Single edits to a nanobody against a Pam3 gp18 domain protein

The target is a cyanophage baseplate Pam3 plug gp18 domain-containing protein from Bacillota.

Target sequence: MRDRIIVKKELIPYGFNIALGKDKFNMRFAYNKRADLFTVSLYRDGKLLCHAEPIVYGVPLFRDIYESGVFPMPDIVPLDESGQEQAVTWENFGETVFLTIDNGK

Starting nanobody, numbered sequentially along the chain: EVQLVESGGGLVQPGGSLTLSCAASGFTFDDYNMAWYRQAPGKKRELVAGVPSDGFAYYMDSVKGRFTISRDNAKNSVYLQMNSLRAEDTAVYYCAAELMTPSGKSYWGQGTLVTVSS

Co-folded model of the target and the binder:
Amino acid sequence: MRDRIIVKKELIPYGFNIALGKDKFNMRFAYNKRADLFTVSLYRDGKLLCHAEPIVYGVPLFRDIYESGVFPMPDIVPLDESGQEQAVTWENFGETVFLTIDNGK
Amino acid sequence: EVQLVESGGGLVQPGGSLTLSCAASGFTFDDYNMAWYRQAPGKKRELVAGVPSDGFAYYMDSVKGRFTISRDNAKNSVYLQMNSLRAEDTAVYYCAAELMTPSGKSYWGQGTLVTVSS
């Protein structure tokens, strides 16, 4: 089982500090009920790096705006390791679908 | 040696207040999200509140507006101010230090009992 970011959906909107690679970040999570869509905003040293990045099954976070030395080195991908889920939903987030961490960079 | 030592528990009447304290040592306090959990007899341990080292506190819905978590990084301490206490808040309260990944270590105190009763 890959490492993952532990998010308790019942606490959303909330955030926390997390170490990713050798750097510290702050993540803040939100949920859009109408779209059944989770988002994450990423901060480093008090600066917003990405606002409301959609958490989409199988899509690495921050992919389109990635900057080496600025953004988290590990790939963060919302996945169900059993392979049975195909989307991130309110029901499955943090239950079967997790923000998996891949240090393969 | 890692230590988390809770204090401040006791017997209080409904509507009353208590302040819980947790003194931490043996680890880099600023790296951890600090939290309070509680466990009533026969029930699962549940998160009450948490506070990152440089972020905003978060709370379970049933305690929002009544409880306040805070931390003092210079003193390696975390606090839980509990107001408007109810019988349902009766539990053993545990201080925890958490990382937000399963591979990260978590540390736990031995707990302090809070009883809300007439």

All structures and effects on binding are computed estimates, presumably reasonable but not measured.

The first variant has aspartate in place of Asn33, in the binder's CDR1, and is predicted to bind much more weakly than the starting design. Asn33 rests against target Phe16 and hydrogen-bonds to the backbone of target Asn17, whereas the variant has no reliably modelled pose. Aspartate has nearly the same shape but is charged and lacks the amide hydrogen-bond donor, so it probably cannot make that bond.

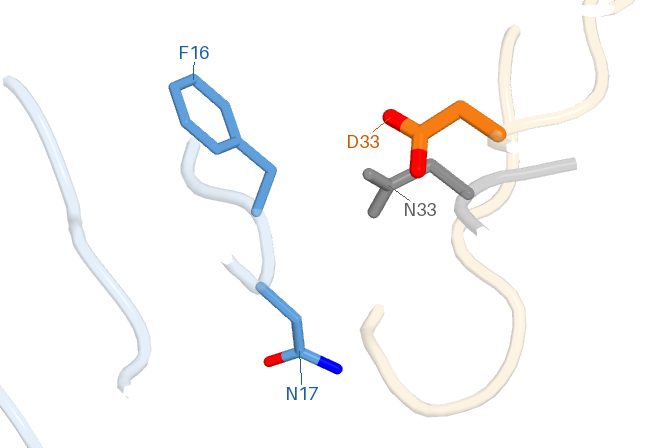
Aspartate in place of Asn33 near target Phe16 and Asn17, with the old side chain in gray, the new one in orange and target residues in blue. Dashes in these pictures mark polar contacts in a single prediction; some don't hold up in repeat predictions, and the text doesn't count them.

Tyrosine in place of Pro102, in CDR3, is predicted to strengthen binding. Both residues lie against target Arg4 and Ile6, but the tyrosine's backbone also hydrogen-bonds to target Asp3 and to the backbone of Arg4. Proline has no backbone NH and restricts the chain's conformation, so the gain may owe more to its removal than to the aromatic ring. This variant becomes the parent, the design on which further edits are made.

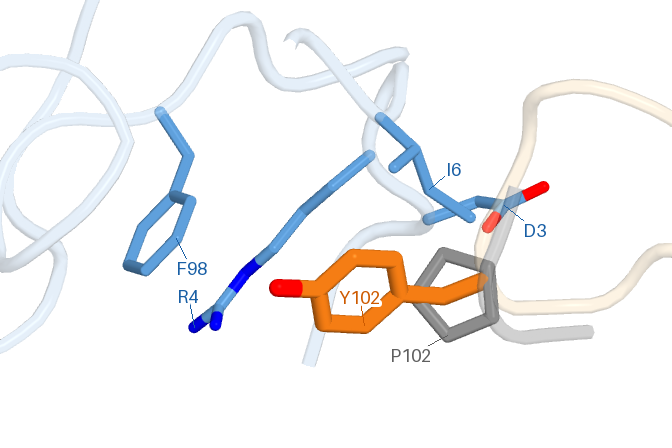
Tyrosine in place of Pro102, with target Asp3, Arg4, Ile6 and Phe98.

Leucine in place of Asn33 is computed to be highly unfavorable. In the parent, Asn33 touches target Phe16 and Asn17 and bonds to the latter's backbone; with leucine, the binder cannot be placed with confidence. A nonpolar side chain of similar size apparently cannot stand in for the hydrogen bond, and Asn33 stays.

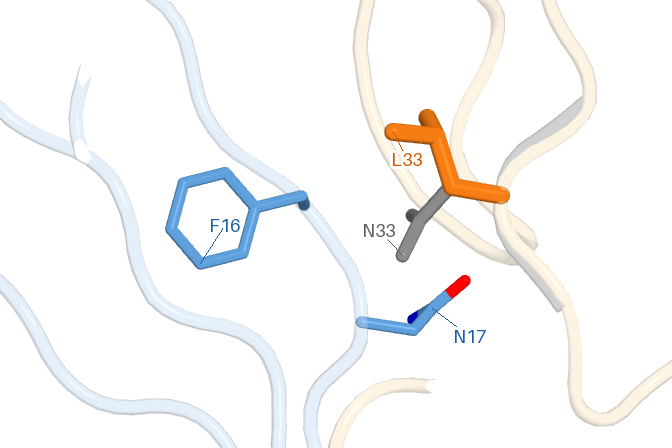
Leucine in place of Asn33, overlaid on the parent's pose, with target Phe16 and Asn17.

In CDR3, leucine in place of Thr101 is predicted to be tolerated, with little change in binding. Leucine preserves the threonine's contact with target Ile18 and also reaches target Asp3 and Ile5, while binder Tyr37 gains a hydrogen bond to target Lys8. The threonine hydroxyl thus seems dispensable, but the added contacts bring no clear benefit and the edit is not carried forward.

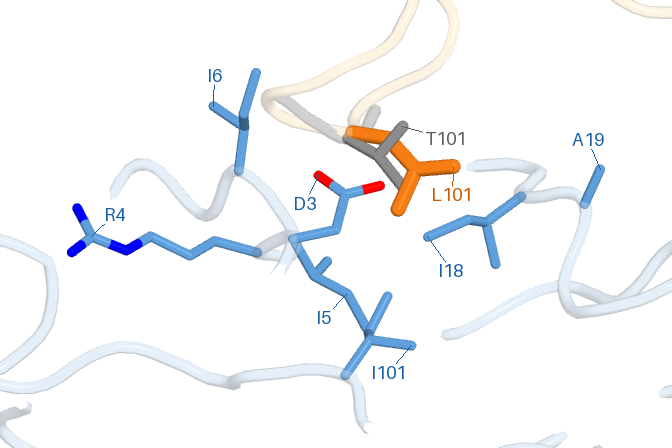
Leucine in place of Thr101, with target residues including Asp3, Ile5 and Ile18.

Aspartate in place of Asn33, now on the Tyr102 parent, is predicted to be severely damaging. As on the starting design, the asparagine's contacts with target Phe16 and Asn17 give way to an uncertain pose. The added backbone bonds in CDR3 do not appear to compensate for losing the amide.

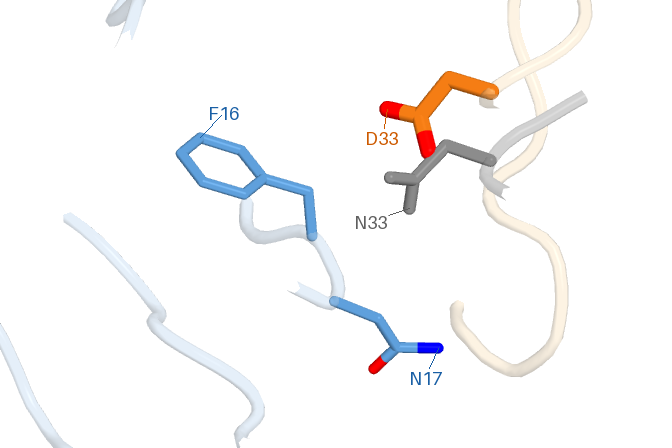
Aspartate in place of Asn33, with target Phe16 and Asn17.

Serine in place of Asp54, in CDR2, is computed to be about neutral. Either residue hydrogen-bonds to target Asn17 through both backbone and side chain, which suggests that a small polar group suffices here and the negative charge is optional. The parent keeps Asp54.

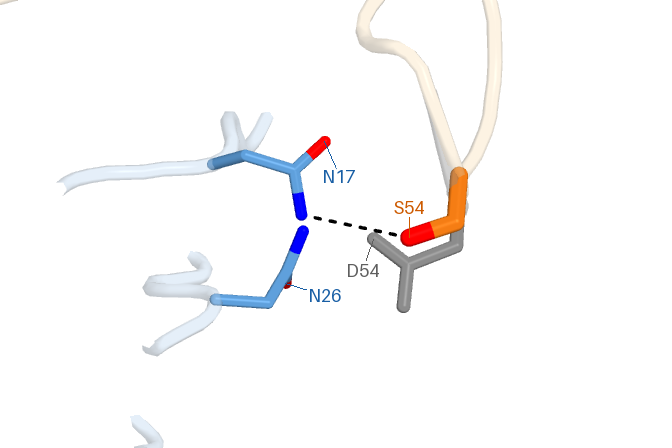
Serine in place of Asp54, with target Asn17 and Asn26.

With glutamine in place of Asn33, predicted binding weakens sharply. The asparagine's contacts with target Phe16 and Asn17 are not replaced by any consistent interaction, and binder Ser53 loses its backbone hydrogen bond to Asn17 as well. Glutamine offers the same amide one methylene further out, so reach seems to matter along with chemistry.

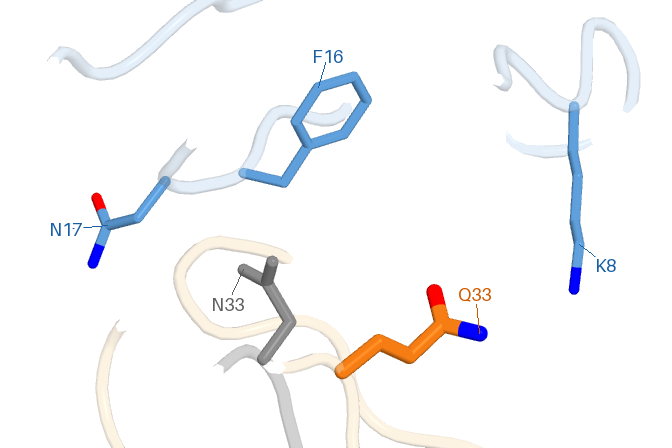
Glutamine in place of Asn33, with target Lys8, Phe16 and Asn17.

Isoleucine in place of Tyr102 leaves predicted binding about the same. It retains the backbone hydrogen bonds to target Asp3 and Arg4 and the packing against target Arg4 and Ile6, although binder Asp54 loses its side-chain bond to target Asn17. This supports the inference that position 102 works largely through its backbone and needs no aromatic ring. The parent is unchanged.

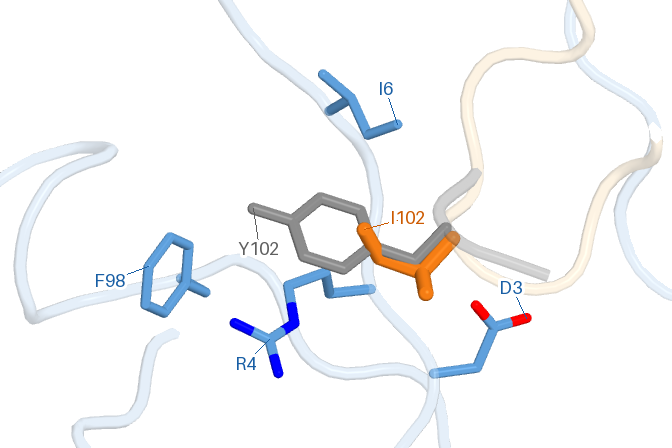
Isoleucine in place of Tyr102, with target Asp3, Arg4, Ile6 and Phe98.

Tryptophan in place of Thr101 is predicted to be very damaging. Threonine sits against target Ile18, but no dependable pose emerges for the variant. Since leucine is accommodated, the likeliest reading is that the indole ring is too large for the space.

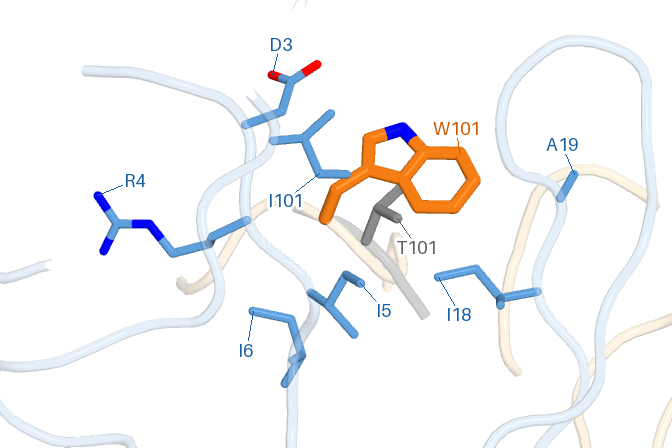
Tryptophan in place of Thr101, with target residues including Ile5, Ile6, Ile18 and Ala19.

Alanine in place of Thr101 is computed to be strongly unfavorable. Alanine still touches target Ile18, but neighboring Tyr102 loses its backbone bond to target Asp3 and its contact with target Arg4, and binder Asp54 loses its side-chain bond to target Asn17. A medium-sized residue at position 101 may be needed to hold CDR3 in position, and Thr101 is retained.

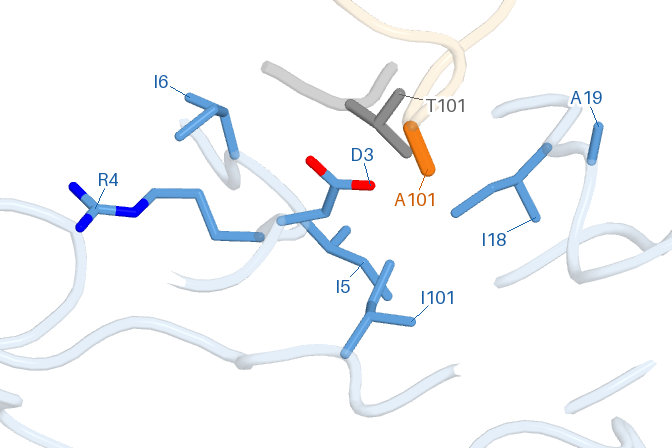
Alanine in place of Thr101, with target residues including Asp3, Arg4 and Ile18.

The variant with threonine in place of Ser53, in CDR2, is predicted to bind about as well as the parent. Serine hydrogen-bonds to target Asn17 through its backbone and hydroxyl, whereas threonine only grazes that residue, and the side-chain bond from binder Asp54 to Asn17 also disappears. The contacts do not explain why these losses cost so little. The edit is not adopted.

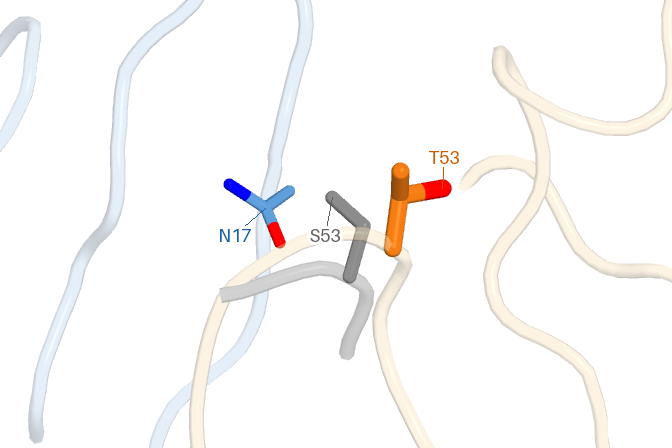
Threonine in place of Ser53, with target Asn17.

Aspartate in place of Tyr102 is predicted to be advantageous, and this variant becomes the parent. The backbone bonds to target Asp3 and Arg4 persist, as does packing against Arg4, but the contact with target Ile6 is lost and the new carboxylate lies near the like charge of Asp3. These changes do not account for the gain. A general attraction to the positive Arg4 is conceivable, although no salt bridge is modelled.

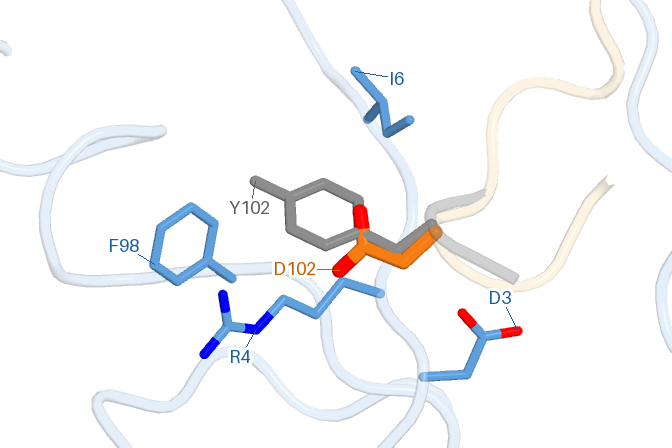
Aspartate in place of Tyr102, with target Asp3, Arg4, Ile6 and Phe98.

On the Asp102 parent, isoleucine in place of Asn33 is predicted to weaken binding greatly. Here Asn33 lies against target Asn17 and bonds to its backbone, while the variant's placement on the target is uncertain. Like leucine, isoleucine has no polar side-chain group to offer that backbone, which probably explains the similar outcome.

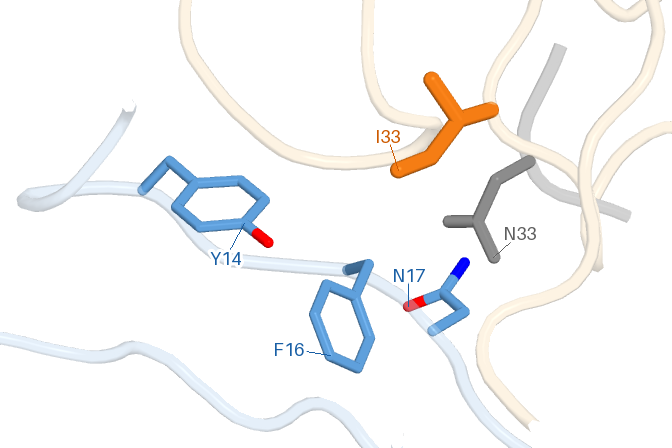
Isoleucine in place of Asn33, with target Tyr14, Phe16 and Asn17.

Glutamate in place of Asn33 is computed to be very unfavorable. It trades the bond to the target Asn17 backbone for a salt bridge with target Lys8, and the binder shifts. Binder Pro52 moves from target Phe16 to Tyr14, and framework Leu47 leaves target Leu11. Binder Ser53 now bonds to the Asn17 backbone but loses the bond made by its own, and the backbone of binder Asp30 gains a bond to Asn17. The new interactions apparently do not repay the loss of the original arrangement.

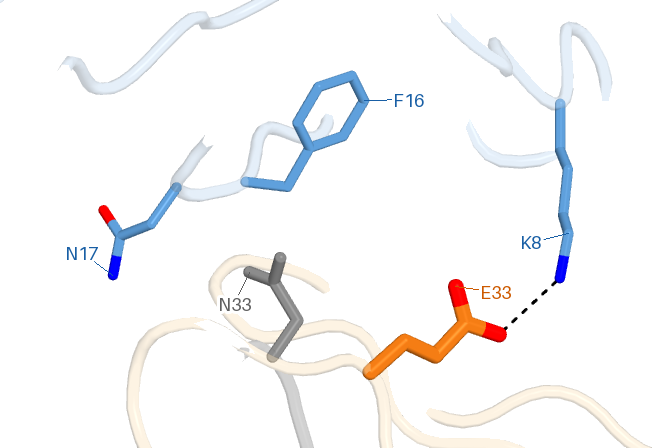
Glutamate in place of Asn33, with target Lys8, Phe16 and Asn17.

Histidine in place of Asn33 brings a large predicted loss of binding. Unlike asparagine, it holds no stable contact with target Asn17 or any other target residue, and binder Ser53 loses its backbone bond to Asn17. Histidine can donate a hydrogen bond, but its bulkier ring presumably puts the donor out of position.

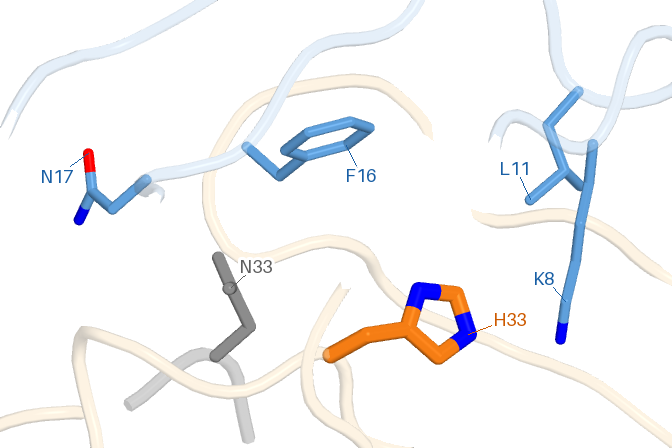
Histidine in place of Asn33, with target Lys8, Leu11, Phe16 and Asn17.

In CDR2, serine in place of Pro52 is predicted to be highly damaging. Both residues contact target Phe16, but the variant loses the backbone bonds from binder Ser53 to target Asn17 and from binder Asp54 to target Asn17 and Asn26. A new salt bridge from Asp54 to target Arg28 and a contact between binder Phe56 and target Tyr14 do not offset this. The rigid proline likely shapes the loop so that its backbone meets the target's asparagines.

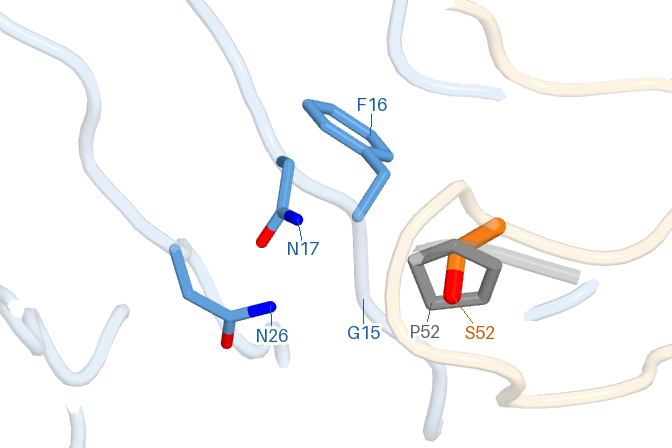
Serine in place of Pro52, with target Gly15, Phe16, Asn17 and Asn26.

Asparagine in place of Tyr58, also in CDR2, is predicted to weaken binding substantially. Tyrosine spans target Leu11 and Tyr14, whereas the smaller, more polar asparagine reaches only Tyr14. The backbone bonds from binder Ser53 and Asp54 to the target are lost too, though the backbone of binder Asp30 gains a bond to target Lys24. Packing by the ring may help to seat the whole loop, and Tyr58 is kept.

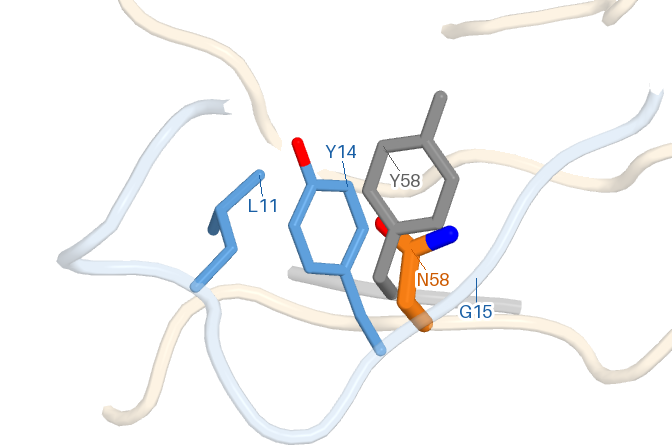
Asparagine in place of Tyr58, with target Leu11, Tyr14 and Gly15.

The best design overall differs from the start only by aspartate in place of Pro102, reached by way of tyrosine. It is predicted to bind far better than the starting nanobody, and its interface is modelled with moderate confidence.

Final sequence: EVQLVESGGGLVQPGGSLTLSCAASGFTFDDYNMAWYRQAPGKKRELVAGVPSDGFAYYMDSVKGRFTISRDNAKNSVYLQMNSLRAEDTAVYYCAAELMTDSGKSYWGQGTLVTVSS

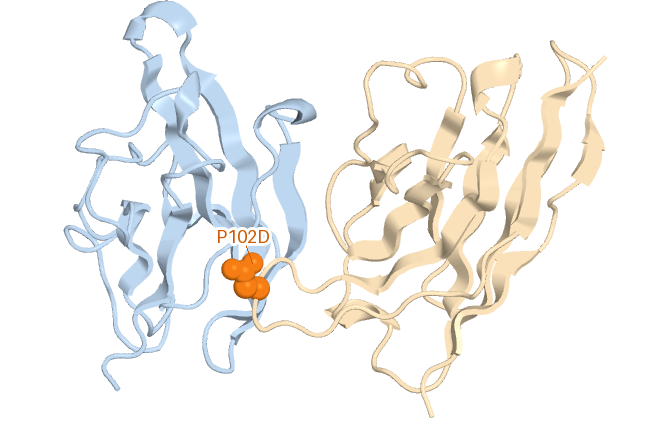
The whole final complex, with the target in pale blue, the binder in pale orange and the side chain of binder Asp102 as orange spheres.

The predictions favor a binder that hydrogen-bonds to both the target's N-terminal loop and its strand around Phe16 and Asn17. CDR3 engages the loop largely through its backbone, with Met100 bonding to target Ile6, Asp102 to target Asp3 and Arg4, and Ser103 to Asp3. At position 102, aspartate is the most favorable residue tried, tyrosine and isoleucine come next, and proline is best avoided. Binder position 101 calls for a medium-sized side chain against target Ile18, such as threonine or leucine, while alanine and tryptophan are strongly disfavored.

Along the strand, the predictions favor the short, neutral amide of binder Asn33 at the target Asn17 backbone, and every acidic, nonpolar or larger polar replacement tried is computed to be very damaging. They also favor the rigid Pro52 against target Phe16 and the aromatic Tyr58 across target Leu11 and Tyr14. Binder positions 53 and 54 each accept the small polar alternative tried. Binder Asp31 pairs with target Lys24 and binder Leu47 touches target Leu11, though neither is tested by an edit. Edits that displace the CDR2 backbone from target Asn17 are predicted to weaken binding, even when they add a salt bridge elsewhere.